# Nanobody edits against a Trifolium Rx N-terminal domain-containing protein

Target, an Rx N-terminal domain-containing protein from Trifolium: MNSPPRSTSTISSTKGPDSLPNVETLVESMKGMLREDLDNMLKTPWLVEHFLEIVEDLQSLATQLTPLQLGFLNQVKMVGNLLISDLPFIQSLDEASHKNINDLKRAHMIEAWTNIKAFARHL

Starting nanobody binder, numbered sequentially along the chain: EVQLVESGGGLVQAGGSLGLSCSASGLISGILHRGWYRQAPGKQREFVARISFLDIITYADTVKGRFTISRDNAKNTVYLQMNSLKPEDTAVYYCSSTDLDAEEYWGQGTLVTVSS

Predicted complex (target, then binder):
Amino acid sequence: MNSPPRSTSTISSTKGPDSLPNVETLVESMKGMLREDLDNMLKTPWLVEHFLEIVEDLQSLATQLTPLQLGFLNQVKMVGNLLISDLPFIQSLDEASHKNINDLKRAHMIEAWTNIKAFARHL
Amino acid sequence: EVQLVESGGGLVQAGGSLGLSCSASGLISGILHRGWYRQAPGKQREFVARISFLDIITYADTVKGRFTISRDNAKNTVYLQMNSLKPEDTAVYYCSSTDLDAEEYWGQGTLVTVSS
Repeated sequence: MNSPPRSTSTISSTKGPDSLPNVETLVESMKGMLREDLDNMLKTPWLVEHFLEIVEDLQSLATQLTPLQLGFLNQVKMVGNLLISDLPFIQSLDEASHKNINDLKRAHMIEAWTNIKAFARHL
Repeated sequence: EVQLVESGGGLVQAGGSLGLSCSASGLISGILHRGWYRQAPGKQREFVARISFLDIITYADTVKGRFTISRDNAKNTVYLQMNSLKPEDTAVYYCSSTDLDAEEYWGQGTLVTVSS
């Protein structure tokens, strides 16, 4: 983990031409994402990418987060990691040979999503 | 620990083509983006291209239309096909990966020299 920041103009462009919004803007953007229907988000790659970019941006600002906001970040990272690992299996819901495993992965995603939404009410 | 190894660099004439590859080894879970950066002598490292785990691709304006990024997840490998090369493309090309913990992983670099 590299805690000391380098110049914001060099390695900070690892995400391409983007610049980082402030913490409050990122939190509000994530709250907006949470209003999306989960099934619609899972079917829409640019929404998934946007969700994950907000998570990445919040993590980059982790030292500026309040304890409550850090707890929120931890909840959204749980969904982020599930998306990266499990999204292909969730999208293939009708694969007969793997249906039970895919149903469990989907249930886990729904639970994690619900937990983020509950957490967000305290922000 | 993720290790990234670039290959495919070399000397090529202007207008030519060159393909780079970047193999990843080690624990490779949670990788959000994989990409390429380059650094010419005396200049800052600059973004070239990236591809997300969903195959969403971004290019720097200076390479758009000439370079193509792609990946093969089965081989844990990302590629950079460079066409219509110019002397200003001369640089050490670095492979990178970023995870959700904002950790950045870098290769050691491969030199590309474009002669006129």

All structures and binding effects described here were computed, and none was measured.

## p.Gly30Arg/p.Phe53Val/p.Ile56Leu/p.Thr98Lys

In the binder's CDR2, Phe53 packed against target Leu52, Leu83 and Ile84, and Ile56 against target Trp46 and Glu49. Binder Gly30 (CDR1) grazed target Asn81 and Ile84, while Thr98 (CDR3) grazed target Glu56. The candidate bearing these edits was predicted to engage the target far less tightly than the starting design, which remained the working design. No reliable pose emerged, so no single edit could be blamed.

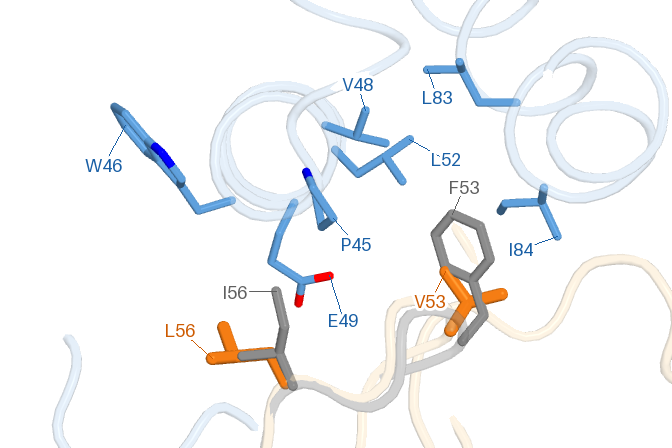
Binder edits p.Phe53Val/p.Ile56Leu are laid onto the earlier pose near target Trp46, Glu49, Leu52 and Ile84, with old side chains gray, new ones orange and target residues blue. In every panel, a dashed line is a polar contact in that particular model; a bond that most other predictions lack is treated as absent in the text.

## p.Ile56Gly/p.Ile57Thr

Binder Ile56 lay against target Trp46 and Glu49, while neighboring Ile57 had no steady contact. The pair improved predicted affinity and became the working design. Gly56 only brushed target Glu49, and Thr57 made no steady contact. The pose shifted, bringing binder Leu32 onto target Ile84, while binder Tyr37 and Ala102 left target Thr14 and Gln59. These contacts did not readily explain the gain.

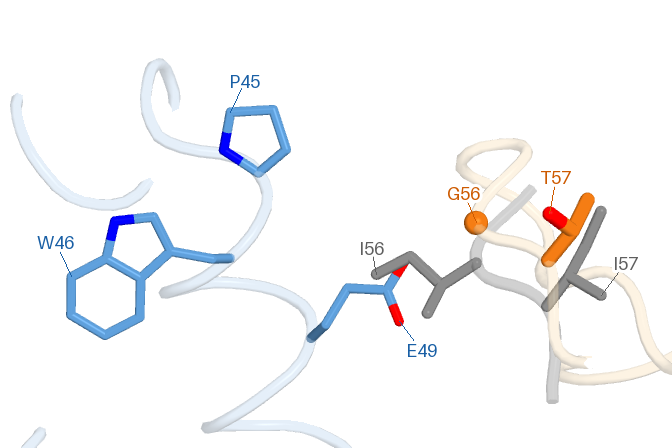
Binder edits p.Ile56Gly/p.Ile57Thr are shown with target Pro45, Trp46 and Glu49.

## p.Leu32Ile/p.Leu54Val

Binder Leu32 (CDR1) touched target Leu52, Glu56 and Ile84, and Leu54 (CDR2) touched target Val48 and Glu49. Per the model, these edits probably left recognition intact, and the working design stayed. Ile32 lost target Ile84, whereas Val54 added target Pro45. Binder Phe53 gained target Val48 and Leu87, but Leu100 left target Leu52. The hydrophobic gains and losses may have balanced.

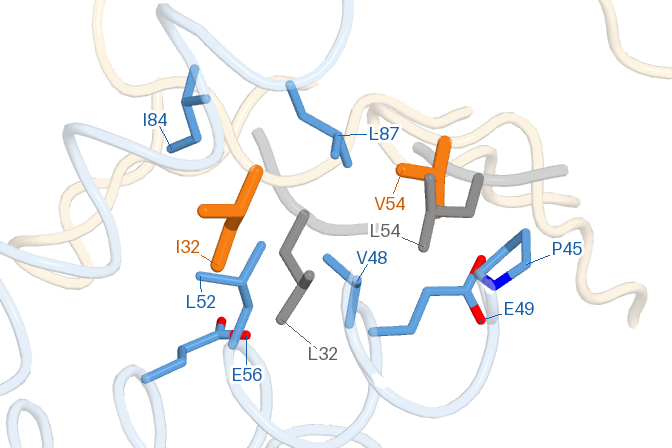
Binder edits p.Leu32Ile/p.Leu54Val are shown with target Pro45, Val48, Leu52 and Ile84.

## p.His33Arg

Binder His33, in CDR1, hydrogen-bonded to target Glu56. With arginine in its place, predicted binding was far weaker than for the working design, and the edit was set aside. No dependable pose was found to explain this. Although arginine complements glutamate in charge, its longer side chain may have fitted poorly in this version of the loop.

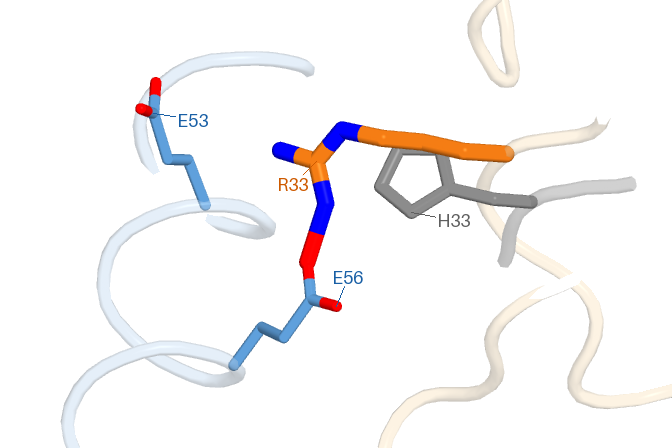
Binder edit p.His33Arg is shown with target Glu53 and Glu56.

## p.Leu32Ile/p.His33Arg

Binder Leu32 rested on target Leu52, Glu56 and Ile84, beside the hydrogen bond from His33 to target Glu56. This candidate was predicted to engage the target about as tightly as the working design and was not adopted. Arg33 formed a salt bridge with target Glu56 but approached the like-charged target Lys15, and Ile32 lost target Leu52. Only position 32 distinguished this candidate from the previous one, suggesting that isoleucine there helped accommodate the arginine.

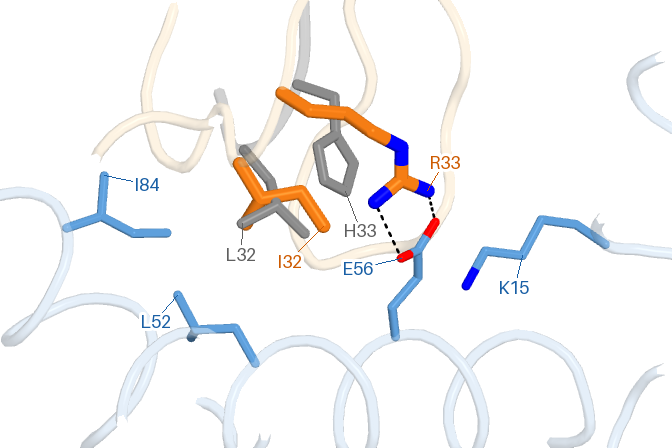
Binder edits p.Leu32Ile/p.His33Arg are shown with target Lys15, Leu52, Glu56 and Ile84.

## p.Ile28Thr/p.His33Lys/p.Phe53Ile/p.Glu104Thr

Binder His33 bonded to target Glu56, and Phe53 packed against target Leu52, Leu83 and Ile84. Binder Ile28 (CDR1) had no steady contact, and Glu104 (CDR3) skimmed target Ser12. Together the edits weakened predicted affinity and were dropped. Lys33 made a salt bridge with target Glu56, Ile53 lost target Leu83, and neither threonine held a contact. The cause was unclear, but a salt bridge alone evidently guaranteed no gain.

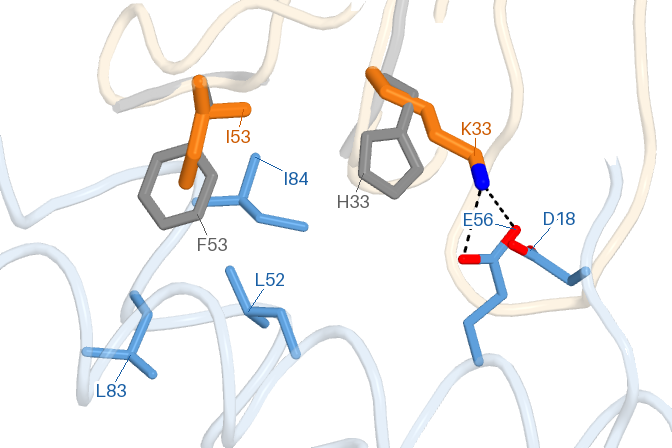
Binder edits p.His33Lys/p.Phe53Ile are shown with target Leu52, Glu56, Leu83 and Ile84, with the old binder laid onto the new pose.

## p.Ser52Thr/p.Phe53Leu

In CDR2, binder Ser52 lightly touched target Glu49, while Phe53 covered target Leu52, Leu83 and Ile84. Per the model, the pair probably impaired recognition, so it was not kept. Thr52 packed against and hydrogen-bonded to target Glu49, but Leu53 only grazed target Leu52 and Ile84, and binder Leu100 left target Leu52. Looser packing may have contributed, though neither edit was tested alone.

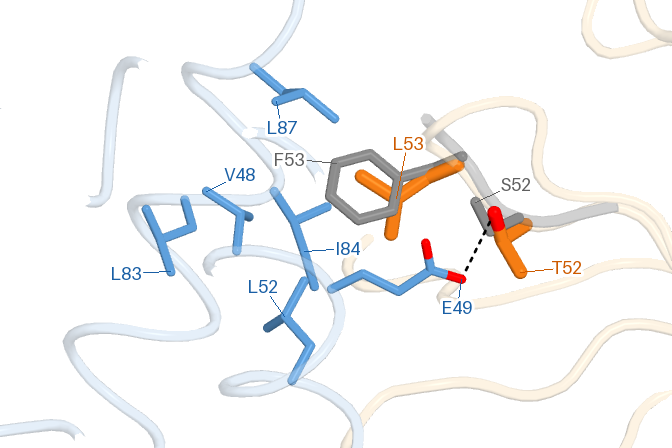
Binder edits p.Ser52Thr/p.Phe53Leu are shown with target Glu49, Leu52, Leu83 and Ile84.

## p.Leu32Ile/p.His33Arg/p.Leu54Val/p.Gly56Ile

Binder Leu32 touched target Leu52, Glu56 and Ile84, and His33 bonded to target Glu56. Binder Leu54 met target Val48 and Glu49, while Gly56 brushed that same glutamate. With all four edits in place, predicted binding was stronger, and this candidate became the working design.

Ile32 kept the leucine's partners, and Arg33 formed a salt bridge with target Glu56. Val54 added target Pro45, and the restored Ile56 packed against target Pro45, Trp46 and Glu49. Binder Phe53 also reached target Leu87. Broader nonpolar coverage alongside a charge pair plausibly helped, but the credit belonged to the combination.

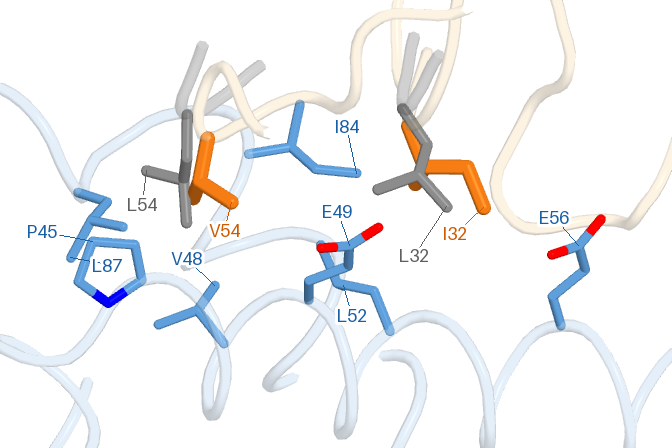
Binder edits p.Leu32Ile/p.Leu54Val are shown with target Pro45, Val48, Leu52, Glu56 and Ile84.

## p.Arg50Lys/p.Ser52Asp

Binder Arg50 (CDR2) had no steady contact, while Ser52 now packed against target Glu49. The candidate bearing both edits was predicted to engage the target far less tightly and was discarded. Lys50 likewise made no steady contact, but Asp52 put a negative charge beside target Glu49. Repulsion between the carboxylates was the likely problem.

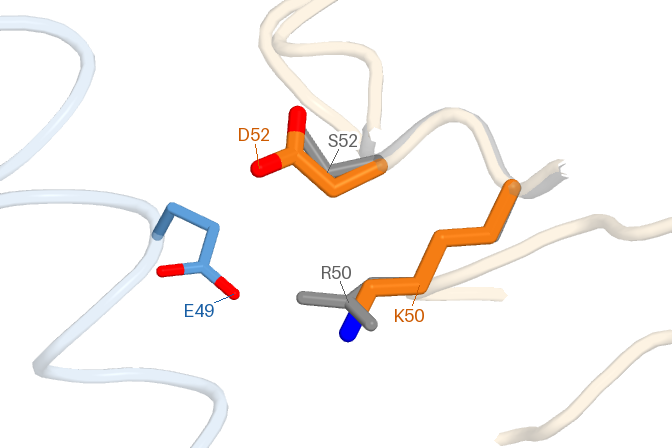
Binder edits p.Arg50Lys/p.Ser52Asp are shown with target Glu49, with the old binder laid onto the new pose.

## p.Leu100Phe/p.Asp101Glu

In CDR3, binder Leu100 nestled against target Val55, Lys77, Gly80, Asn81 and Ile84, and Asp101 formed a salt bridge with target Lys77. These edits sharply weakened predicted affinity and were not retained. Glu101 preserved the bridge, while Phe100 left target Lys77, reached target Leu52 and Glu56, and made a backbone hydrogen bond to target Gln59. Binder Ile32 lost target Leu52, and Phe53 lost target Leu87. The larger side chains may have pushed the other loops out of position.

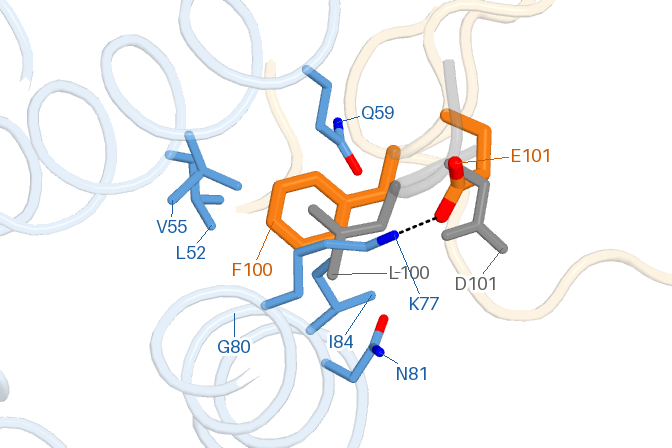
Binder edits p.Leu100Phe/p.Asp101Glu are shown with target Val55, Gln59, Lys77 and Ile84.

## p.Arg50Lys

Binder Arg50 had no steady partner on the target. Per the model, lysine here probably left recognition intact, and the working design kept arginine. Lys50 preserved the charge and also made no steady contact. This result pointed to Asp52 as the main cause of the earlier loss with p.Arg50Lys/p.Ser52Asp.

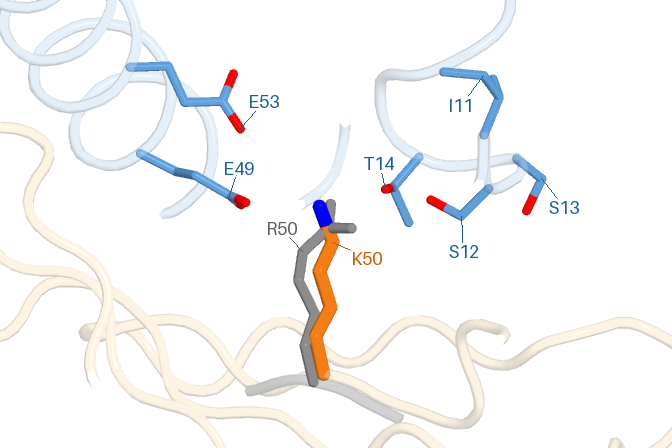
Binder edit p.Arg50Lys is shown with target Ser13, Thr14, Glu49 and Glu53.

## p.Arg33Tyr/p.Leu100Met

Binder Arg33 paired with target Glu56, and Leu100 occupied the patch around target Val55, Gly80 and Ile84. With these edits in place, predicted binding was far weaker, and neither was kept. Tyr33 packed against target Glu49, abandoning the bridge, while Met100 gained target Leu52 but lost Asn81 and Ile84. Binder Ile32 left target Glu56 and Ile84. A new salt bridge from binder Arg50 to target Glu49 apparently could not compensate.

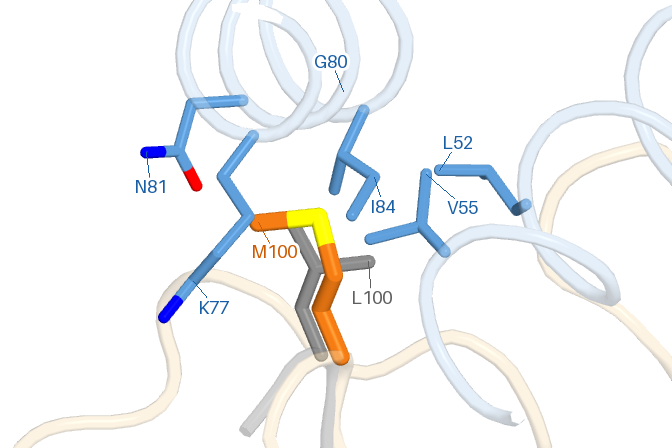
Binder edit p.Leu100Met is shown with target Val55, Gly80, Asn81 and Ile84.

## p.Glu104Lys

Binder Glu104, in CDR3, had no steady target contact. The candidate with lysine there was predicted to engage the target about as tightly as the working design, which was retained. The pose shifted, but Lys104 found no steady partner either, probably explaining why reversing the charge mattered so little.

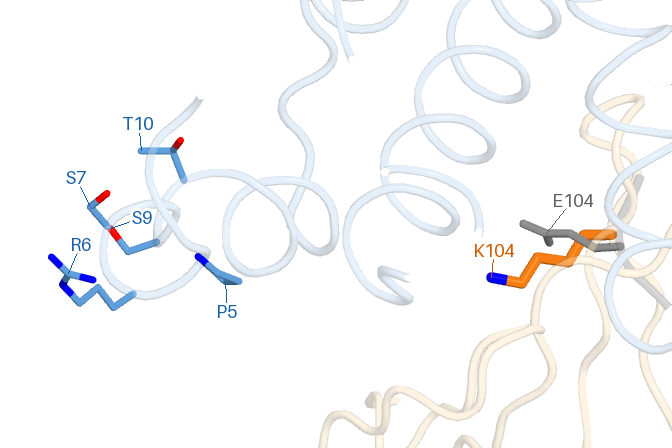
Binder edit p.Glu104Lys is shown with target Pro5, Arg6 and Ser7.

## p.Ile32Leu/p.Phe53Glu/p.Ile56Thr/p.Leu100Glu

Binder Ile32, Phe53 and Leu100 converged on target Ile84, with the first two also touching target Leu52. Binder Ile56 covered target Pro45, Trp46 and Glu49. The edits greatly weakened predicted affinity and were dropped. No credible pose remained. Burying glutamates against a nonpolar surface would be costly because they must shed water, although the individual effects could not be separated.

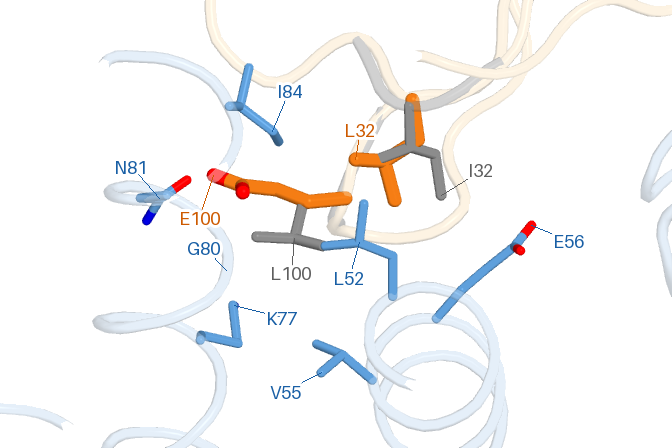
Binder edits p.Ile32Leu/p.Leu100Glu are laid onto the earlier pose near target Leu52, Val55, Glu56 and Ile84.

## p.Leu100Gly

Binder Leu100 packed against target Val55, Lys77, Gly80, Asn81 and Ile84. Per the model, glycine here probably impaired recognition severely, so leucine stayed. The candidate had no reliable pose. Glycine removes the side chain and loosens the backbone, and this single edit suggested that Leu100 anchored CDR3 on the target's helices.

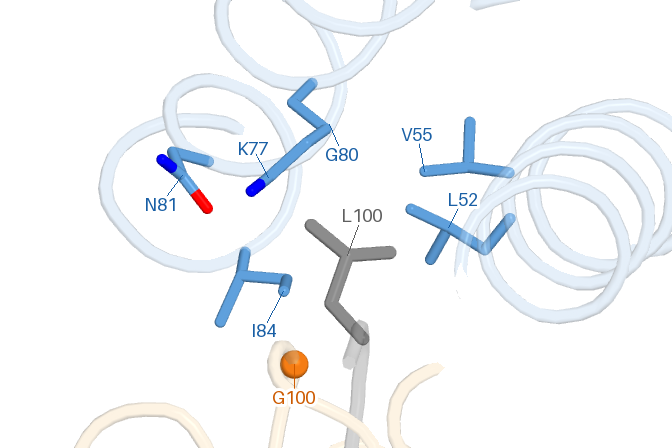
Binder edit p.Leu100Gly is shown with target Val55, Gly80, Asn81 and Ile84.

## p.Phe53Val

Binder Phe53 spanned target Leu52, Leu83, Ile84 and Leu87. With valine in its place, predicted binding was stronger, and this became the working design. Val53 packed only against target Ile84, while the pose shifted and binder Ser52 gained a hydrogen bond to target Glu49. The compact side chain may have let CDR2 settle better, although that bond had also appeared in poorer candidates and could not explain the gain alone. Valine's presence in the unsuccessful first candidate showed how a group of edits can obscure a useful one.

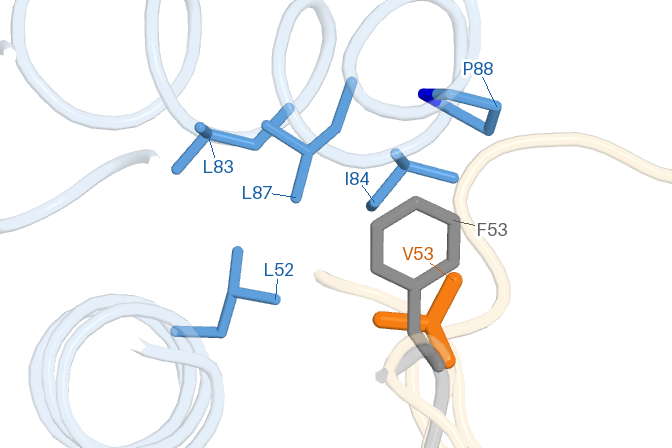
Binder edit p.Phe53Val is shown with target Leu52, Leu83, Ile84 and Leu87.

## p.Ile32Arg/p.Arg33Tyr

Binder Ile32 packed against target Leu52, Glu56 and Ile84, and Arg33 paired with target Glu56. The candidate bearing both edits was predicted to engage the target far less tightly and was set aside. Arg32 formed salt bridges with target Glu49 and Glu56 but lost Ile84. Tyr33 hydrogen-bonded to target Glu49, and binder Ile56 left target Pro45. The new polar contacts apparently did not repay the lost packing and the original bridge.

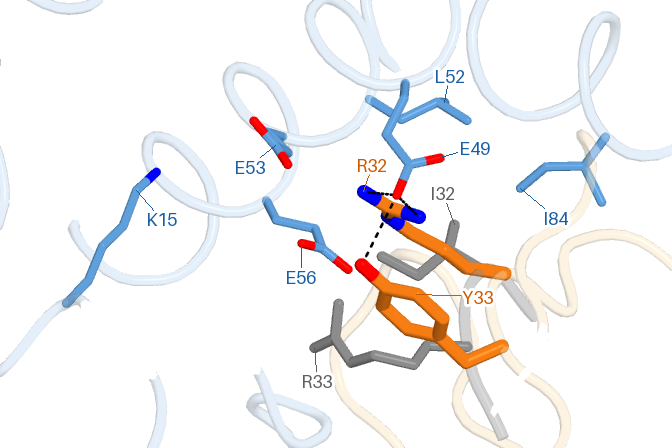
Binder edits p.Ile32Arg/p.Arg33Tyr are shown with target Glu49, Leu52, Glu56 and Ile84.

## The resulting design and the target's preferences

The best design carried p.Leu32Ile/p.His33Arg/p.Phe53Val/p.Leu54Val/p.Ile57Thr, with position 56 back at isoleucine. It was predicted to bind far better than the start, with a confidently modelled interface.

Its sequence: EVQLVESGGGLVQAGGSLGLSCSASGLISGIIRRGWYRQAPGKQREFVARISVVDITTYADTVKGRFTISRDNAKNTVYLQMNSLKPEDTAVYYCSSTDLDAEEYWGQGTLVTVSS

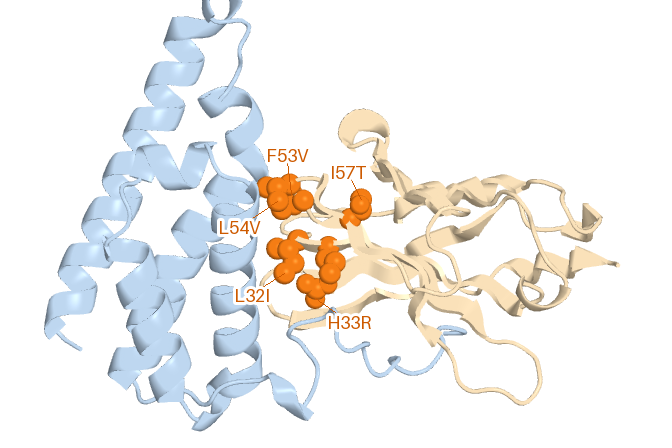
The final complex is shown with the target pale blue, the binder pale orange and side chains differing from the start as orange spheres.

The predictions favored aliphatic side chains on the target's helical surface. Binder Leu100 lay against target Val55, Gly80, Asn81 and Ile84, with binder Ile32 and Val53 also meeting that isoleucine. Binder Val54 and Ile56 covered target Pro45, Val48 and Trp46 between them, though glycine had been tolerated at 56.

Around this packing, the favored design placed binder Arg33 against target Glu56, Asp101 against target Lys77, and the small, neutral Ser52 against target Glu49. Arg33 fared well only alongside Ile32, while binder positions 50 and 104 tolerated lysine.

The predictions argued against glycine at binder position 100 and an acid at 52. They also disfavored combinations with charges at 32, 53 or 100, tyrosine at 33, or phenylalanine or methionine at 100, though those edits were never isolated. Overall, they favored well-fitting nonpolar side chains flanked by matched charges over simply adding contacts.